The target is a YtkA-like domain-containing protein from Alphaproteobacteria, and the sequence used here may represent a single domain of it. Its binding site spans a face of β-strands and the loops beside them, mixing exposed nonpolar side chains with polar and acidic ones.

Target sequence: MELDLSTTRPSSFKKFIVSVNSSLTPIAINKIHSWEIRVKTPDGRPVNDATITIIGGMPMHQHGMPTAPRVTKNLGQGRYLLEGMKFSMTGWWELIVQIDAGSFQDNVTFNLMLR

The starting design is a 94-residue minibinder that meets this surface mainly through its first two helices.

Starting binder sequence: NLRLVYLLAKKYLNMVEKFLEEGKSDEEIRNAYKYANRKIVEFMGKEEELEEFKEDLEDLKNMLENAESIEEFEIIYKRIAKILEKVEKIIESQ

Folding the sequences together gives this model.
């Protein structure tokens, strides 16, 4: 199966365009680090009132994330600091980003292939 | 949100179908089934609009706790697919 590894994707109902960026490049296994999540409307306006939650797992290994990452800061300009990221092994990881902003709820899934 | 749960569930069913088409190993197929079934039952179980399926979802949850073989996961998968057909009709009626 060919995975979409894009780090910018439209959400499921296309209410948002969501981007993710790791502070650790390349991502090392078992290293706690942070991500920045950027949330915009499709026409490019920043979304500053989002509540964001993350659910991570490995489809091939029945693993969740070893940590519970959470948004700790609203950085403005639609940017959110997600702290507590950690990946326990190499392989395919799936991250479901759930977004609640205003009267809209949406989600988007990102794929990572960690080596 | 019922529509988000439906879309997520369809994505996981499609993931399993792709693995079957690609001839992945038995281990990979079993893990994909297990992961997909668990995620779908988890998200559907949290959805208030699916209260009419509460008993079905609880049965599926119990089956997942004990399932190990591809055959057992296929049974669960097929029941989930039937529930999703009904969910699709609920969504179309809204």
């Amino acid at each position: 199966m060919e995975l979409d590894l894009s780090t910018t994707r439209p959400s499921s109902f296309k209410k948002f365009i969501v981007s993710v960026n790791s502070s650790l490049t390349p991502i090392a296994i078992n290293k706690i680090h942070s991500w920045e999540i950027r949330v915009k409307t499709p026409d490019g306006r920043p979304v500053n009132d989002a509540t964001i939650t993350i659910i991570g797992g490995m489809p091939m290994h029945q693993h969740g994330m070893p940590t519970a990452p959470r948004v700790t800061k609203n950085l403005g300009q639609g940017r959110y600091l997600l702290e507590g990221m950690k990946f326990s092994m190499t392989g395919w990881w799936e991250l479901i980003v759930q977004i609640d902003a205003g009267s809209f709820q949406d989600n988007v899934t990102f794929n990572l292939m960690l080596r | 949100n019922l529509r988000l749960v439906y879309l997520l569930a369809k994505k996981y069913l499609n993931m399993v179908e792709k693995f079957l088409e690609e001839g992945k190993s038995d281990e990979e197929i079993r893990n994909a089934y297990k992961y997909a079934n668990r995620k779908i039952v988890e998200f559907m179980g949290k959805e208030e609009e699916l209260e009419e399926f509460k008993e079905d979802l609880e049965d599926l949850k119990n089956m997942l706790e004990n399932a190990e073989s591809i055959e057992e996961f296929e049974i669960i998968y097929k029941r989930i697919a039937k529930i999703l057909e009904k969910v699709e009709k609920i969504i179309e009626s809204q």

All structures here are computed models, so every effect on binding is a prediction rather than a measurement. Each mutant alters the binder and is compared with the reference, the best design up to that point, which is initially the starting sequence.

N31M is predicted to be very harmful. In the reference, Asn31 on helix 2 lies against the target's Met60 and hydrogen-bonds to its backbone, while its own backbone bonds to the target's Gln62. The mutant yields no reliable model of the complex. Methionine lacks the amide of asparagine, so the loss of a polar anchor on this loop is a likely cause.

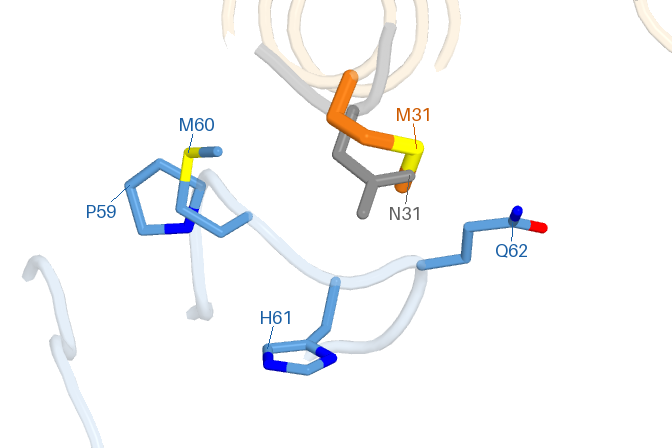
N31M beside target residues Pro59 to Gln62, with the old side chain in gray, the new one in orange and the target's residues in blue. Here and below, any dashes link polar atoms that lie close in one sampled model; the text counts only contacts that most of the models share.

L4F underperforms badly in silico. Leu4, near the start of helix 1, nestles against the target's Phe13, Gln105 and Asp106, whereas the mutant cannot be placed with confidence. Phenylalanine is also hydrophobic, which suggests that this niche selects for the shape of leucine as well as its nonpolar character.

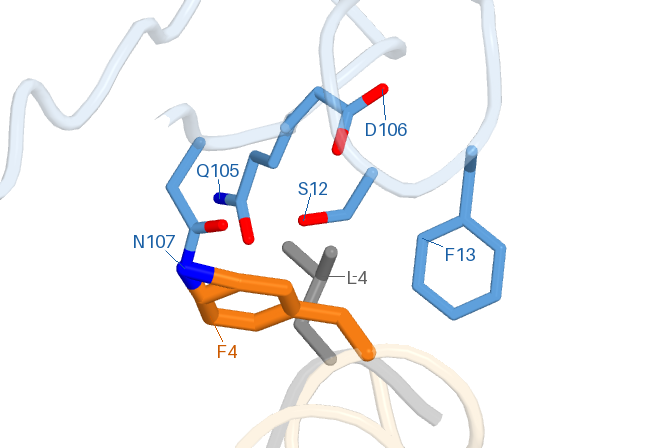
L4F with the target's Phe13, Gln105 and Asp106.

With Y35V, the modelled interaction gets much weaker. Tyr35 on helix 2 lays its ring along the target's Gly57, Met58 and Pro59 and hydrogen-bonds to Glu94. No convincing binding mode remains with valine, which probably has too little reach to cover that stretch and has no hydroxyl to offer the carboxylate.

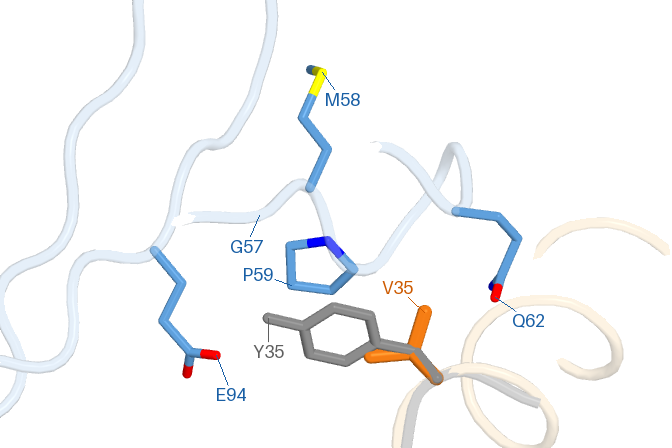
Y35V laid onto the reference pose, with the target's Gly57 to Pro59 and Glu94.

L7M is expected to reduce affinity. Leu7 on helix 1 rests on the target's Phe13, and methionine keeps that contact while also reaching Ser12. The contacts alone do not explain the decline, although a flexible chain may pay more to settle against the ring than a branched one does.

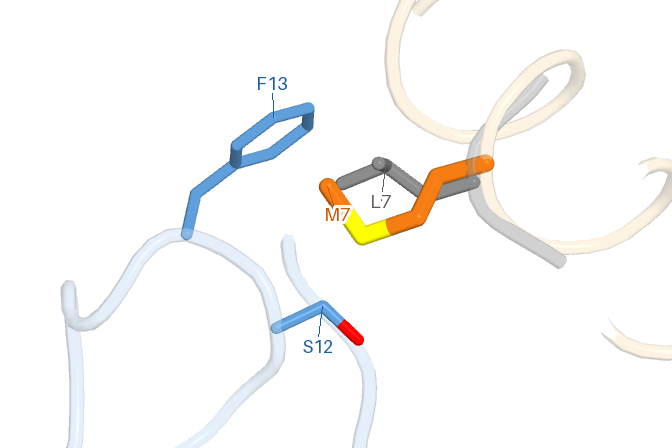
L7M next to the target's Ser12 and Phe13.

K34L is predicted to be harmless, with no clear gain either. Both lysine and leucine at this helix 2 position lean on the target's Gln62, so the contact appears to need only an aliphatic surface, with little role for the charge. The reference keeps Lys34.

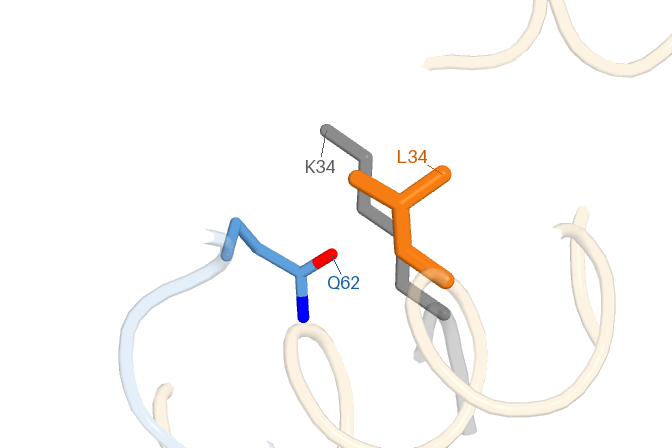
K34L beside the target's Gln62.

For Y12R, a large drop in affinity is expected. Tyr12 on helix 1 both lies against the target's Glu94 and hydrogen-bonds to it, but the arginine mutant has no well-defined bound arrangement. Although arginine could in principle pair with glutamate, the binder's Lys11 already forms that salt bridge. A neutral donor on a rigid ring may suit the neighboring position better than another positive charge.

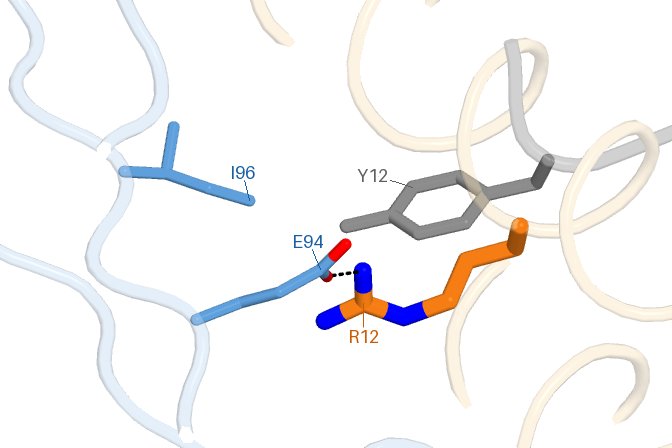
Y12R with the target's Glu94 and Ile96.

F43W falls far short of the reference in silico. Phe43 on helix 2 covers the target's Ile55 and Ile96, a nonpolar patch on the strands. With tryptophan the complex becomes uncertain, perhaps because the larger indole cannot sit as the phenyl ring does.

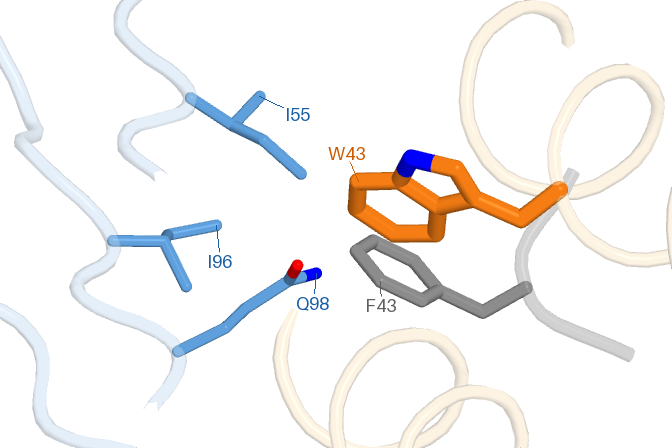
F43W near the target's Ile55, Ile96 and Gln98.

F43L is likewise predicted to be strongly harmful. The contacts with the target's Ile55 and Ile96 give way to a model too uncertain to interpret. Since both a larger and a smaller hydrophobic residue fare poorly, the patch seems to match the size and flat face of phenylalanine.

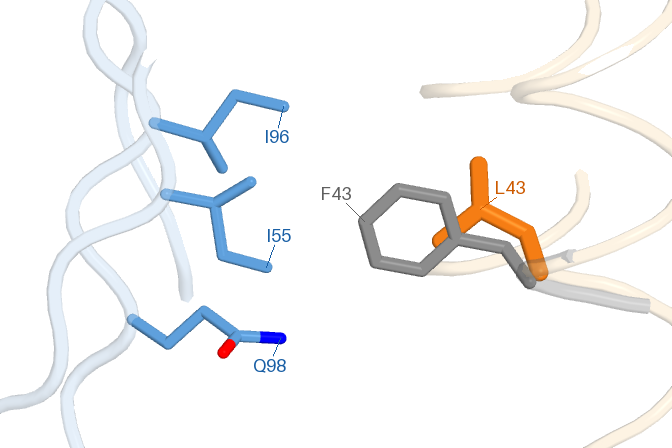
F43L laid onto the reference pose, near the target's Ile55, Ile96 and Gln98.

The modelled interaction weakens sharply with F19A. Phe19, late in helix 1, sits among the target's Met1, Met60 and Trp92, and the alanine mutant finds no dependable fit. A methyl group presumably leaves too much of this hydrophobic cluster unfilled.

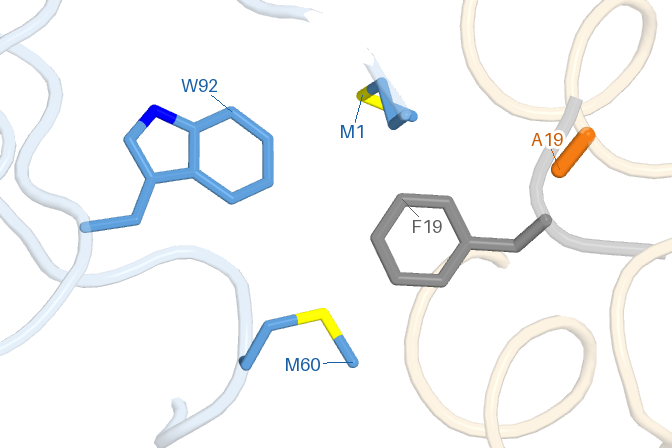
F19A among the target's Met1, Met60 and Trp92.

K39F is expected to reduce affinity greatly. Lys39 on helix 2 only grazes the target's Ile55, and the mutant gives no trustworthy complex. So slight a contact says little about the cause, though a rigid ring may crowd an edge that a flexible lysine can bend away from.

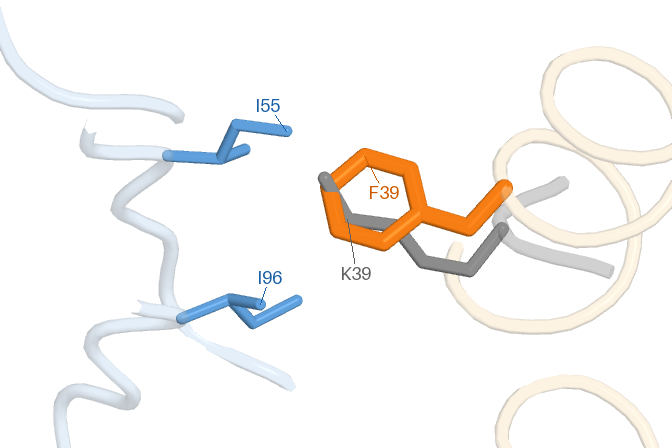
K39F near the target's Ile55 and Ile96.

L4T underperforms by a wide margin in silico. Where leucine fits against the target's Phe13, Gln105 and Asp106, threonine leaves the binder without a settled position. It is shorter, more polar and less favorable in a helix, and any of these could contribute.

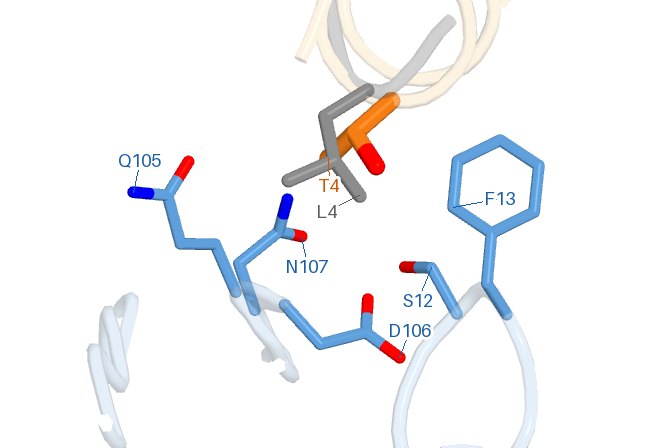
L4T with the target's Phe13, Gln105 and Asp106.

F19Y is predicted to do considerable harm. The reference ring is surrounded by the target's Met1, Met60 and Trp92, and no credible complex emerges once it carries a hydroxyl. The cluster may have no room for the extra atom, or no partner to compensate for burying it.

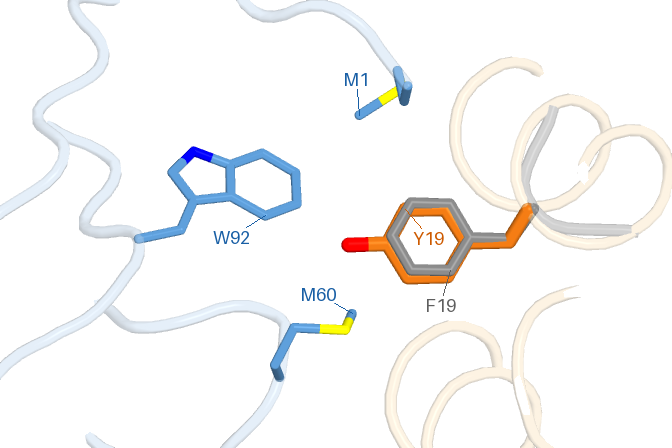
F19Y laid onto the reference pose, among the target's Met1, Met60 and Trp92.

F19L outperforms the reference in silico. Leucine keeps the contacts with the target's Met1 and Met60 but loses the one with Trp92. Elsewhere, the binder's Lys24 now reaches Met60, and its Asn31 touches the target's His61. Taken with the alanine and tyrosine mutants, this suggests that the position needs a substantial nonpolar side chain, with a compact one letting the target loop settle closer. F19L becomes part of the reference.

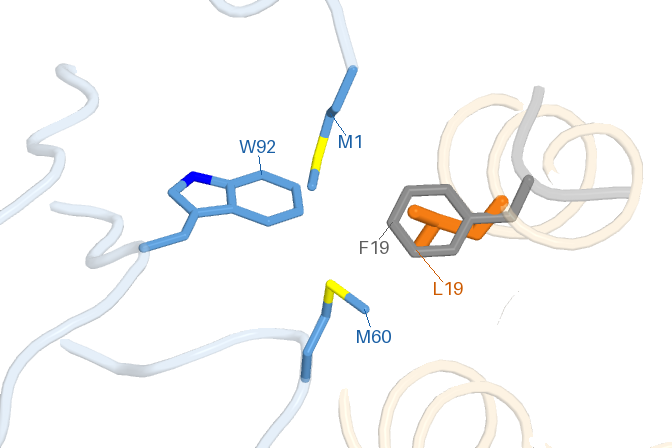
F19L among the target's Met1, Met60 and Trp92.

With M15F, the modelled interaction becomes far weaker. Met15 on helix 1 fits against the target's Pro59 and Trp92, whereas the mutant's placement is unresolved. Methionine can bend to follow these rings, and a stiff phenyl group probably cannot.

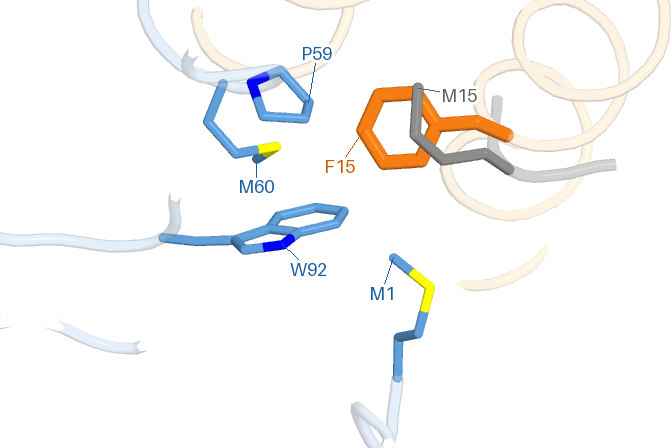
M15F with the target's Pro59 and Trp92.

A steep loss of affinity is expected for L4K. The snug fit of leucine against the target's Phe13, Gln105 and Asp106 is replaced by no clear binding mode. The prospect of pairing lysine with Asp106 does not appear to compensate, and all the substitutions here point to a preference for leucine's branched, nonpolar shape.

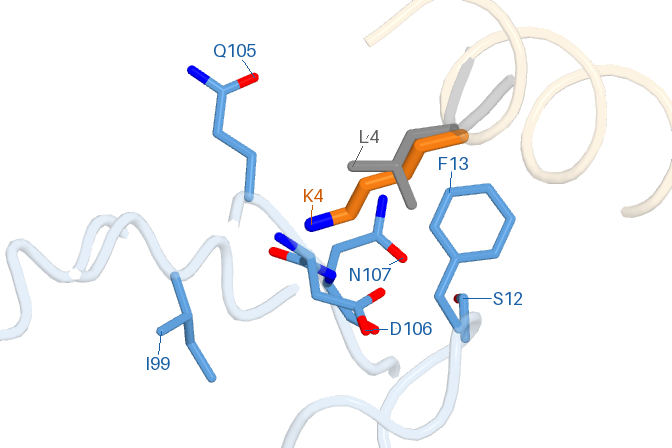
L4K laid onto the reference pose, with the target's Phe13, Gln105 and Asp106.

A32L is predicted to be helpful. Ala32 on helix 2 meets the target only through a backbone hydrogen bond with Pro59. That bond is no longer seen in the mutant, but leucine presses against the target's Met60, and the binder's Leu19 shifts its contact from Met60 to Trp92. The larger side chain plausibly completes the hydrophobic enclosure around the methionine. A32L joins F19L in the reference.

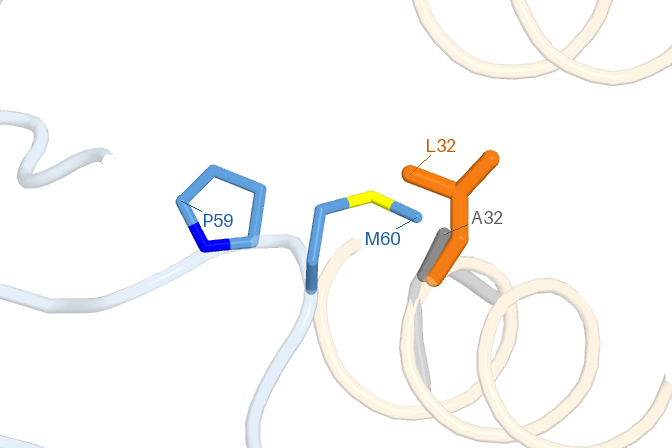
A32L beside the target's Pro59 and Met60.

Y35H strongly underperforms in silico. Tyrosine spans the target's Gly57, Met58 and Pro59 and both touches and hydrogen-bonds to Glu94, while histidine produces no dependable complex. Imidazole is aromatic and can donate a hydrogen bond, but it is shorter and more polar. As with valine, it probably cannot cover this stretch and reach the carboxylate at once.

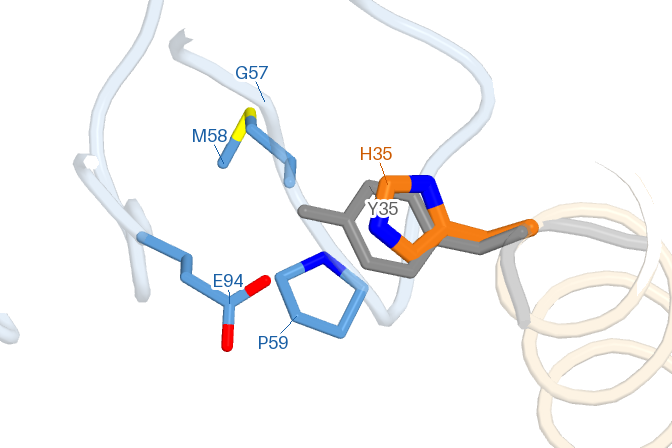
Y35H laid onto the reference pose, with the target's Gly57 to Pro59 and Glu94.

The best design overall is F19L+A32L. It is predicted to bind far better than the starting design, and its interface is modelled with confidence.

Final binder sequence: NLRLVYLLAKKYLNMVEKLLEEGKSDEEIRNLYKYANRKIVEFMGKEEELEEFKEDLEDLKNMLENAESIEEFEIIYKRIAKILEKVEKIIESQ

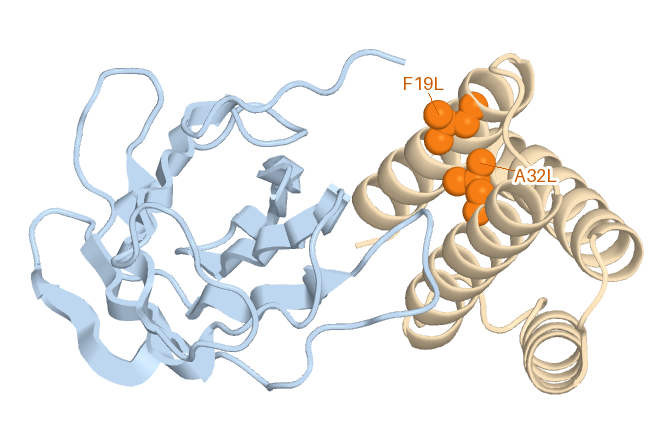
The final complex, with the target in pale blue, the binder in pale orange and the side chains of F19L+A32L as orange spheres.

For this target, the predictions favor closely fitted nonpolar side chains around a few polar anchors. At one end of the site, the target's Phe13 is best served by leucines at binder positions 4 and 7. At the other, the cluster of Met1, Pro59, Met60 and Trp92 favors aliphatic partners: a flexible Met15, a compact Leu19 and a Leu32 that reaches Met60. Between them, the target's Ile55 and Ile96 prefer the phenyl ring of the binder's Phe43.

The favored polar anchors are the binder's Asn31, bonded to the Met60 backbone and Gln62, and its Tyr12 and Tyr35, which hydrogen-bond to the target's Glu94 alongside the Lys11 salt bridge. Binder position 34 accepts either lysine or leucine. The models argue against new aromatic rings at binder positions 4, 15 and 39, alanine or tyrosine at 19, and resizing the side chain at 43. They also disfavor replacing the anchoring asparagine or tyrosines, or trading a well-fitted residue for a positive charge simply because an acidic group lies nearby.